# A nanobody against a DUF4177 protein

The surface covered in this case belongs to a DUF4177 domain-containing protein from Bacillaceae. It spans one side of a helix, a loop and neighboring strands, mixing acidic side chains with aromatic and aliphatic ones.

Target, possibly one domain of the full protein: METKLYYDYCVHKIKGSLDDKGPLAELEKNLKLQGEDGYRLINAIPQVYEGSTESTILIFELEYEDKA

Starting nanobody: QVQLQESGGGLVQPGGSLRLSCAASGRTDGYRAMSWFRQAPGKEREFVAVAMLRSGNTFYADSVQGRFTVSRDDAKNTVYLQMNSLKPEDTAVYYCAIGRRPRRISDYDYWGQGTQVTVSA

Backbone model:
Amino acid sequence: METKLYYDYCVHKIKGSLDDKGPLAELEKNLKLQGEDGYRLINAIPQVYEGSTESTILIFELEYEDKA
Amino acid sequence: QVQLQESGGGLVQPGGSLRLSCAASGRTDGYRAMSWFRQAPGKEREFVAVAMLRSGNTFYADSVQGRFTVSRDDAKNTVYLQMNSLKPEDTAVYYCAIGRRPRRISDYDYWGQGTQVTVSA
């Protein structure tokens, strides 16, 4: 039986600037929990509005093997 | 070992709502996903929704997206399935399962006995 690699993706948004203690702590907590479920961060995309970062979008990937 | 007990099934009219519960007992720390599957008469058991146990990530089958919401209460080791806008095609036995990965039925090691949901005009 042949197997193939598949990927599940999920998206999480951290509101606020990562310069601030609250959003940075939320980022660190989210990374820990995602990693415990096997997700890797593959991209982080700041959302800038009128010159300020309003949020950061995190894209996570879980690689898994399944039947073809 | 893990034991799962579903509750909350019943008879409801089309457009109605039900909330299913699944209580887990035993050692769950080695598992990553709790999910709902369903099986209608004459059909194969199919994935409905999953809650990932650490991250809180959720995934849904296309057929229930936007109508069903899975949520979790870590303090009670309990997963819920809120089912809104129910249709006759949602009629099935709903099973709770716990396993290692989100979607694949073979990755789920423990299953509940199931709870019947019937949507009838």

Residues are numbered sequentially along each chain, without an antibody numbering scheme. All structures and effects described here are computed rather than measured. Each candidate carries one or more binder substitutions and is compared with the template, the best design up to that point. The first template is the starting nanobody, which has no reliably modelled position on the target.

## The CDR2 and CDR3 loops

The first candidate is R54->P, in CDR2, and the prediction is a loss in affinity. Proline removes a positive charge and a backbone NH while restricting the loop. Neither version settles convincingly on the target, so no particular contact can be blamed.

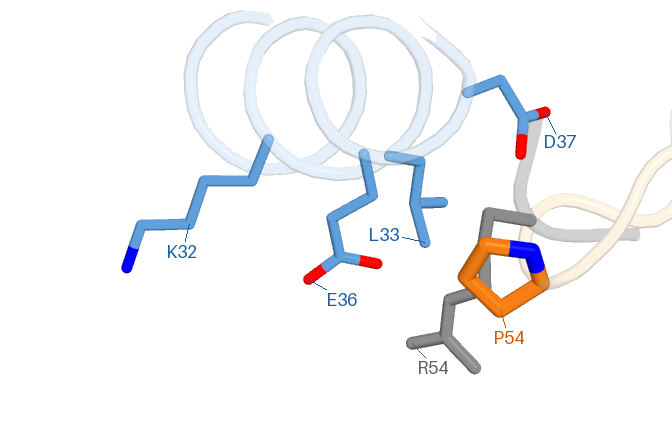
R54->P near target L33, E36 and D37, with the old side chain gray, the new one orange and target residues blue. Only one of the repeated predictions is pictured each time, with dashes for its possible hydrogen bonds; the text follows the consensus of the predictions, so the two can differ.

If N57->L is made, also in CDR2, the template is expected to remain the better binder. Leucine is close to asparagine in size but lacks its hydrogen-bonding amide. With both complexes uncertain, the cause stays open.

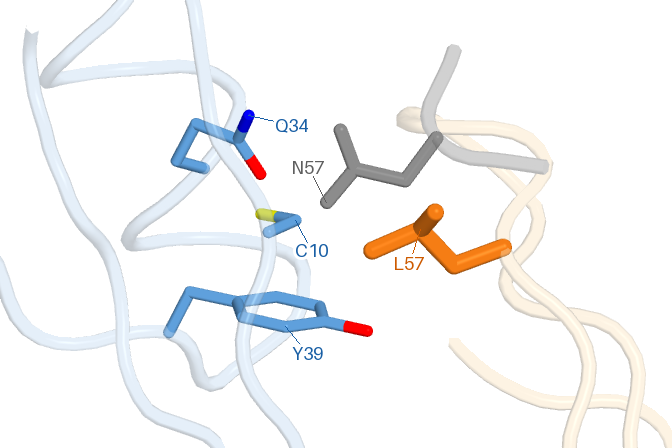
N57->L beside target C10, Q34 and Y39.

With R101->K in CDR3, the binder is predicted to track the template closely. The lysine keeps the positive charge and grazes target Y64, a marginal contact that brings no evident benefit. Arginine stays.

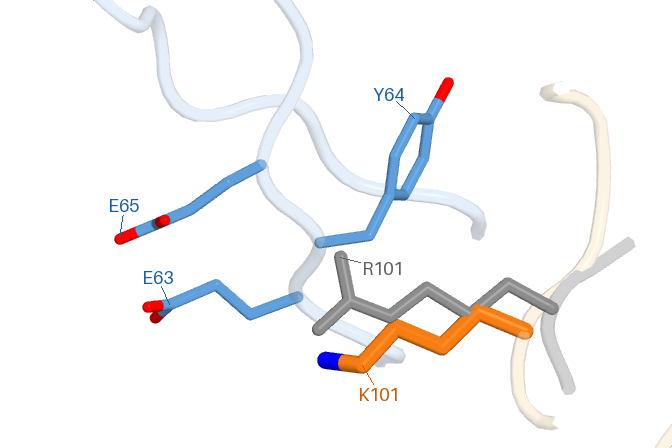
R101->K with target E63, Y64 and E65.

## The helix face and its margins

In models of the complex, the R54->H variant binds more favorably than the template. Where arginine had no dependable placement, histidine lies against L33, E36 and D37 of the target helix and hydrogen-bonds to D37 through both backbone and side chain. A compact ring that combines a flat packing surface with a hydrogen-bond donor plausibly suits this partly hydrophobic, partly acidic patch. This candidate becomes the template.

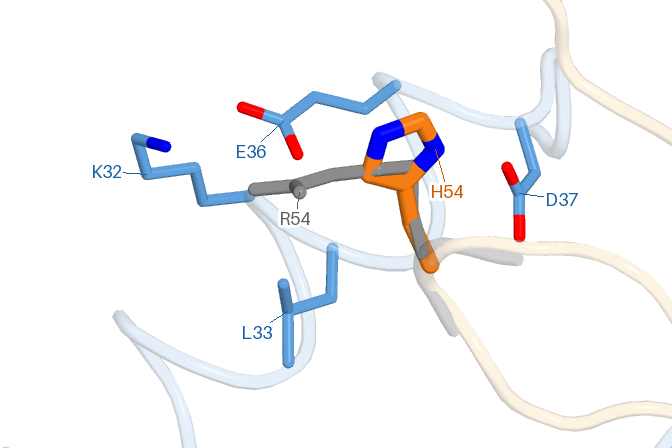
R54->H with target K32, L33, E36 and D37.

Introduced into CDR1, R32->K leaves the predicted affinity about the same. The binder's arginine rests on target D37 and hydrogen-bonds to the backbone of E36, whereas lysine keeps only the D37 contact. That bond therefore seems to contribute little, and the template is unchanged.

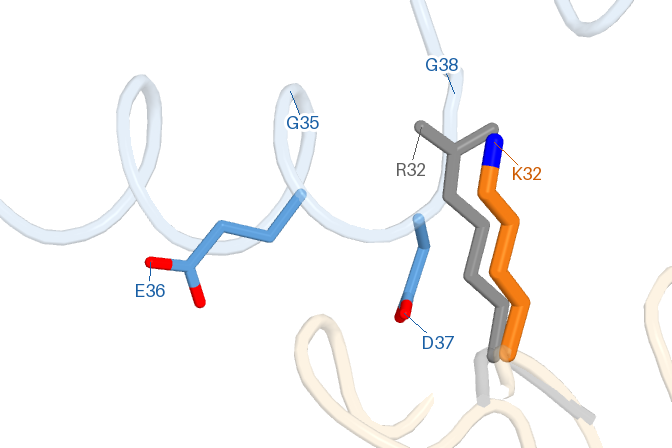
R32->K near target G35, E36, D37 and G38.

For S55->Y in CDR2, the computed verdict is weaker binding. Serine fits against target Q34 and D37, bonding to D37 through its backbone and its hydroxyl. With tyrosine the binder no longer docks reliably. Losing the short hydroxyl side chain may matter, but there is no trustworthy structure to show why.

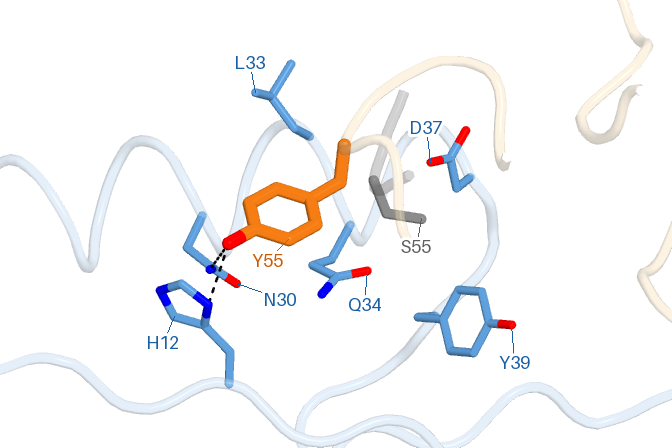
S55->Y among target H12, N30, L33, Q34, D37 and Y39.

If L53->P + N57->V + R104->K are made together, the template is expected to bind better. In the template, binder L53 skims target D37, N57 lies on C10 and Y39 while hydrogen-bonding to Q34, and R104 meets D66. The candidate has no well-defined complex. Valine cannot supply the amide's hydrogen bond and proline constrains CDR2, but the three effects cannot be separated.

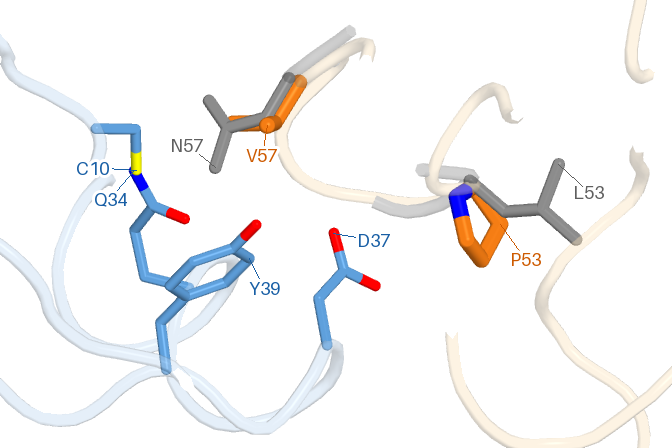
L53->P + N57->V near target C10, Q34, D37 and Y39.

## The strands beside the helix

Carrying S55->N + F59->Y + R104->K, the binder is predicted to fall far short of the template. These substitutions disturb the serine bonded to target D37, the phenylalanine lying on D8 and Y39, and the arginine at D66. Each is chemically modest, yet together they leave the binding position unresolved, with no single cause identifiable.

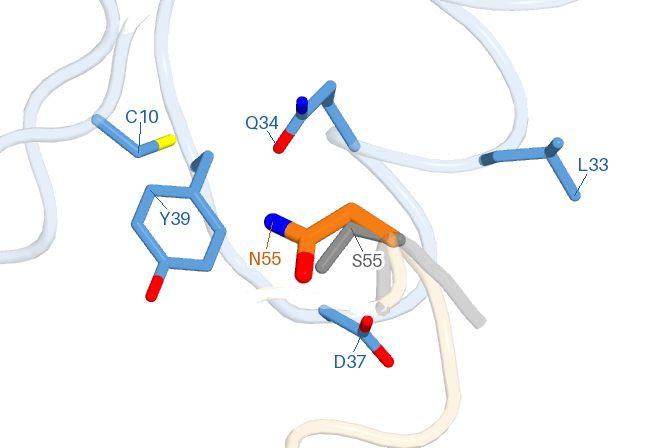
S55->N near target Q34, D37 and Y39, with the variant laid onto the template's pose.

In the modelled complex, the F59->M variant binds far more favorably than the template. At this CDR2 position, phenylalanine touches target D8 and Y39, while methionine keeps D8 and reaches Y64 instead. Binder M52 also loses its contact with target Y39, and binder R103 its salt bridge to D8.

A flexible, unbranched side chain may fit the strand surface better than a rigid ring, enough to outweigh those losses. The methionine joins H54 in the new template.

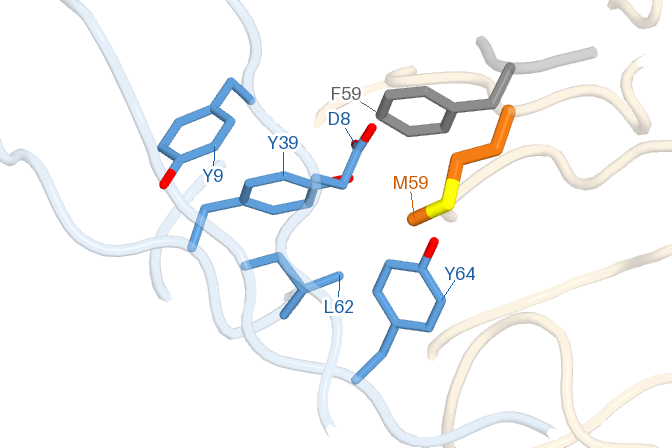
F59->M with target D8, Y39, L62 and Y64.

Introducing H54->R + M59->F + R103->Y sharply lowers the predicted affinity. R54 keeps the backbone bond to target D37 but lacks histidine's side-chain bond and its contact with L33. F59 lies on target C10 and Y39 rather than D8 and Y64. In CDR3, Y103 retains target Y64 and trades D66 for a hydrogen bond to D8, while neighboring P102 comes away from Y64.

Binder M52 gains a contact with target Y39 and N57 a bond to H12, evidently without compensating. Reversing two earlier gains probably accounts for part of the decline, leaving the tyrosine's share unknown.

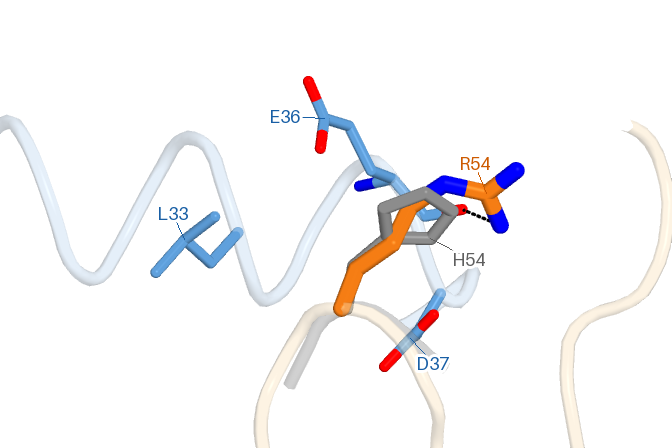
H54->R beside target L33, E36 and D37.

## The CDR2 tip and its neighbors

For G56->R, the prediction is no real difference in affinity. Glycine and arginine alike only brush target D37. The added positive charge forms no salt bridge, which suggests that an acidic neighborhood is of little use unless the side chain engages it. Glycine is retained.

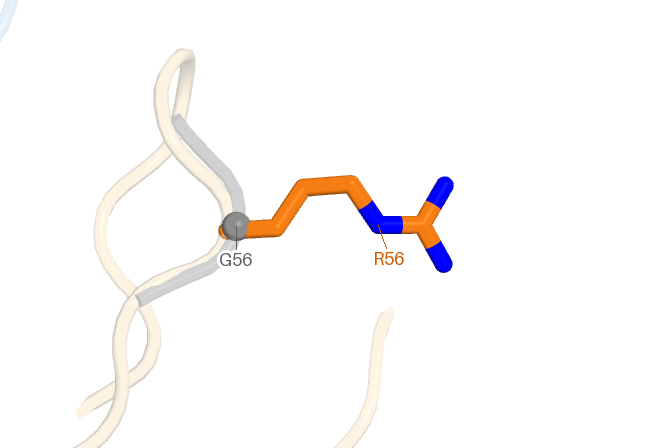
G56->R, with no target residue close enough to be drawn.

If R32->S + S55->W + D107->T are made, the template is predicted to be outperformed. Tryptophan gives up serine's side-chain bond to target D37 but keeps the backbone bond, and spreads across target H12, N30, L33 and Q34. Binder L53 adds its own backbone bond to D37. S32 loses the bond to the target's E36 backbone and only skirts the helix, and position 107 in CDR3 has no lasting contact in either form.

The broad indole ring, spanning helix and strand, is the likeliest source of the gain, although this candidate does not isolate it. All three substitutions pass into the template.

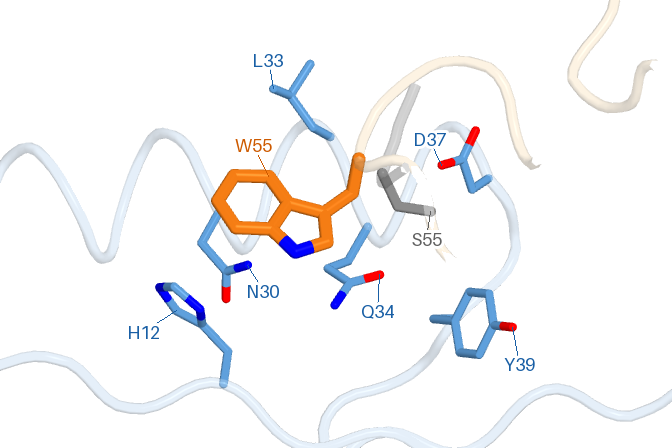
S55->W among target H12, N30, L33, Q34, D37 and Y39.

With S32->L + H54->R + N57->R, the binder is expected to underperform the template by a wide margin. S32 is peripheral, but H54 bonds to target D37, and N57 bonds to Q34 while resting on C10 and Y39. No credible placement survives the substitutions. Long arginines may fit these close polar contacts poorly, though the leucine could also contribute.

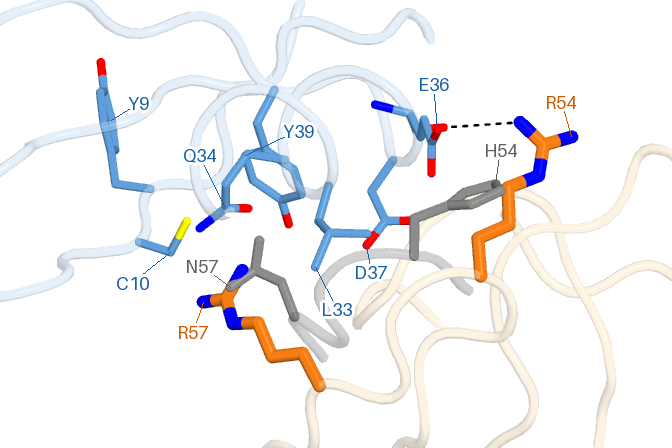
H54->R + N57->R near target C10, L33, Q34, D37 and Y39.

In models, the W55->Y + G56->K + N57->S variant binds far less favorably than the template. Three consecutive residues change, replacing the indole on the target helix, the glycine near target D37 and the amide bonded to target Q34. The resulting complex is too uncertain to assign the loss to any one of them.

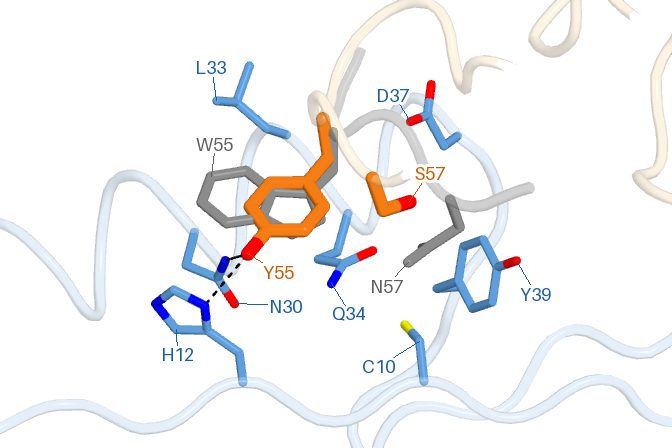
W55->Y + N57->S with target C10, H12, L33, Q34 and Y39.

## CDR3 on the acidic strand

Introduced alone, R103->K severely compromises the predicted affinity. Arginine lies against target Y64 and forms a salt bridge with D66, whereas lysine pairs with D8 instead. The change spreads: binder N57, M59 and R104 lose target Y39, Y64 and T3 respectively, while binder S32, M52 and W55 pick up D37, Y39 and K29.

Charge alone is apparently insufficient. Arginine's flat guanidinium group can meet an aromatic ring and a carboxylate at once, which may hold the whole interface in register.

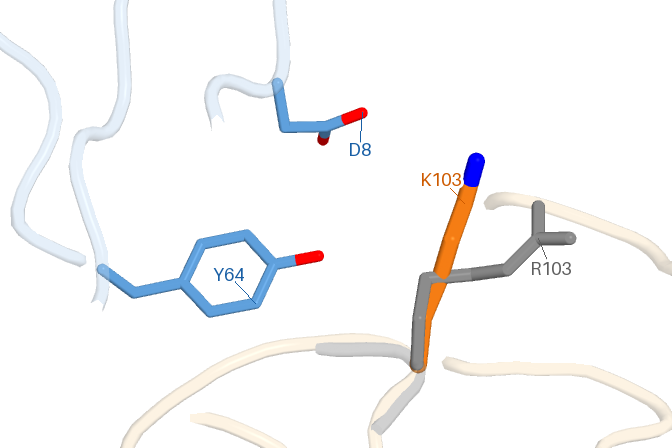
R103->K with target D8 and Y64, the old binder laid onto the new pose.

## CDR2 between helix and strand

For W55->Y by itself, the computed result is a loss in affinity. Tyrosine touches the same target residues, H12, N30, L33 and Q34, keeps the backbone bond to D37 and even adds a hydrogen bond to H12. Farther away, binder R104 loses target T3. The local contacts do not explain the decline, though indole may cover this patch more snugly than phenol.

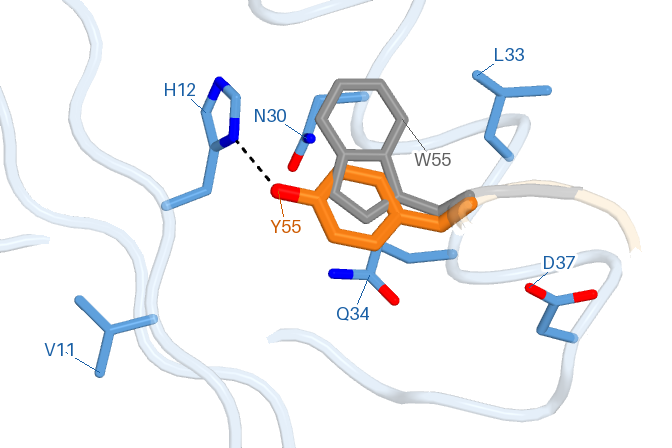
W55->Y with target H12, N30, L33, Q34 and D37.

If M52->F + H54->A + W55->S are combined, the template is expected to be much the better binder. F52 extends from target D37 to Y39 and L62. A54 keeps target L33, E36 and the backbone bond to D37, but loses the side-chain bond. S55 regains its hydroxyl bond to D37 while abandoning target H12, N30 and L33.

Binder L53 also loses its bond to target D37, and R104 its contact with T3. The wider reach of phenylalanine seemingly cannot offset the removal of both rings from the helix.

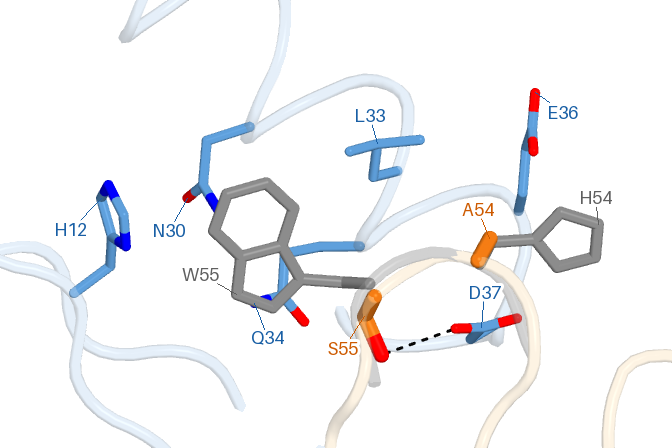
H54->A + W55->S near target H12, L33, Q34, E36 and D37.

With G56->A, the binder is predicted to trail the template badly. Glycine makes only glancing contact with target D37, yet adding a methyl group leaves the binder without a dependable placement. The contacts offer no explanation. Since arginine was tolerated here on an earlier template, a strict need for glycine cannot be inferred.

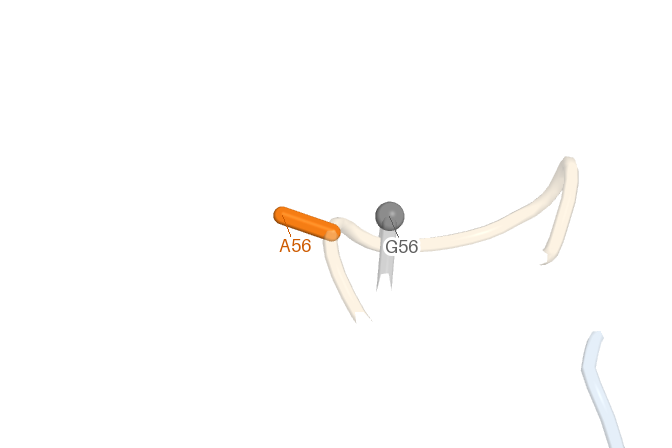
G56->A laid onto the template's pose, with no target residue close enough to be drawn.

## The interface as a whole

The best design carries R32->S + R54->H + S55->W + F59->M + D107->T. It is predicted to bind far better than the starting nanobody, with a confidently modelled interface.

Final nanobody: QVQLQESGGGLVQPGGSLRLSCAASGRTDGYSAMSWFRQAPGKEREFVAVAMLHWGNTMYADSVQGRFTVSRDDAKNTVYLQMNSLKPEDTAVYYCAIGRRPRRISTYDYWGQGTQVTVSA

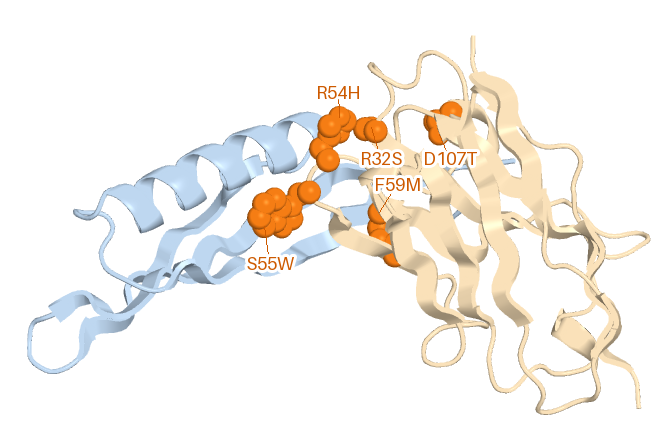
The final complex, with the target pale blue, the binder pale orange and side chains that differ from the start as orange spheres.

On the helix, the predictions favor a CDR2 gathered around target D37, which receives backbone hydrogen bonds from binder L53, H54 and W55 and touches M52. Position 54 does best with histidine, a compact ring that also bonds to D37. Position 55 favors tryptophan's broad surface across target H12, N30, L33 and Q34. The amide of binder N57 bonds to target Q34, and every candidate replacing it fares worse, although most carry other changes.

On the strands, the predictions favor flexible methionine at binder position 59, against target D8 and Y64, and arginine at 103, joining Y64 to D66. The final model adds further CDR3 contacts whose individual value is not established: R101 bonds to the backbone of target E63, P102 rests on L62 and Y64, and R104 touches T3 and forms a salt bridge with E65. Binder positions 32 and 107 make little or no contact.

The models argue against proline or arginine at binder position 54, tyrosine at 55, alanine at 56, leucine at 57, phenylalanine at 59 and lysine at 103. Across this acidic surface, they favor side chains whose shape fits the site over simply adding positive charge or another hydrogen bond.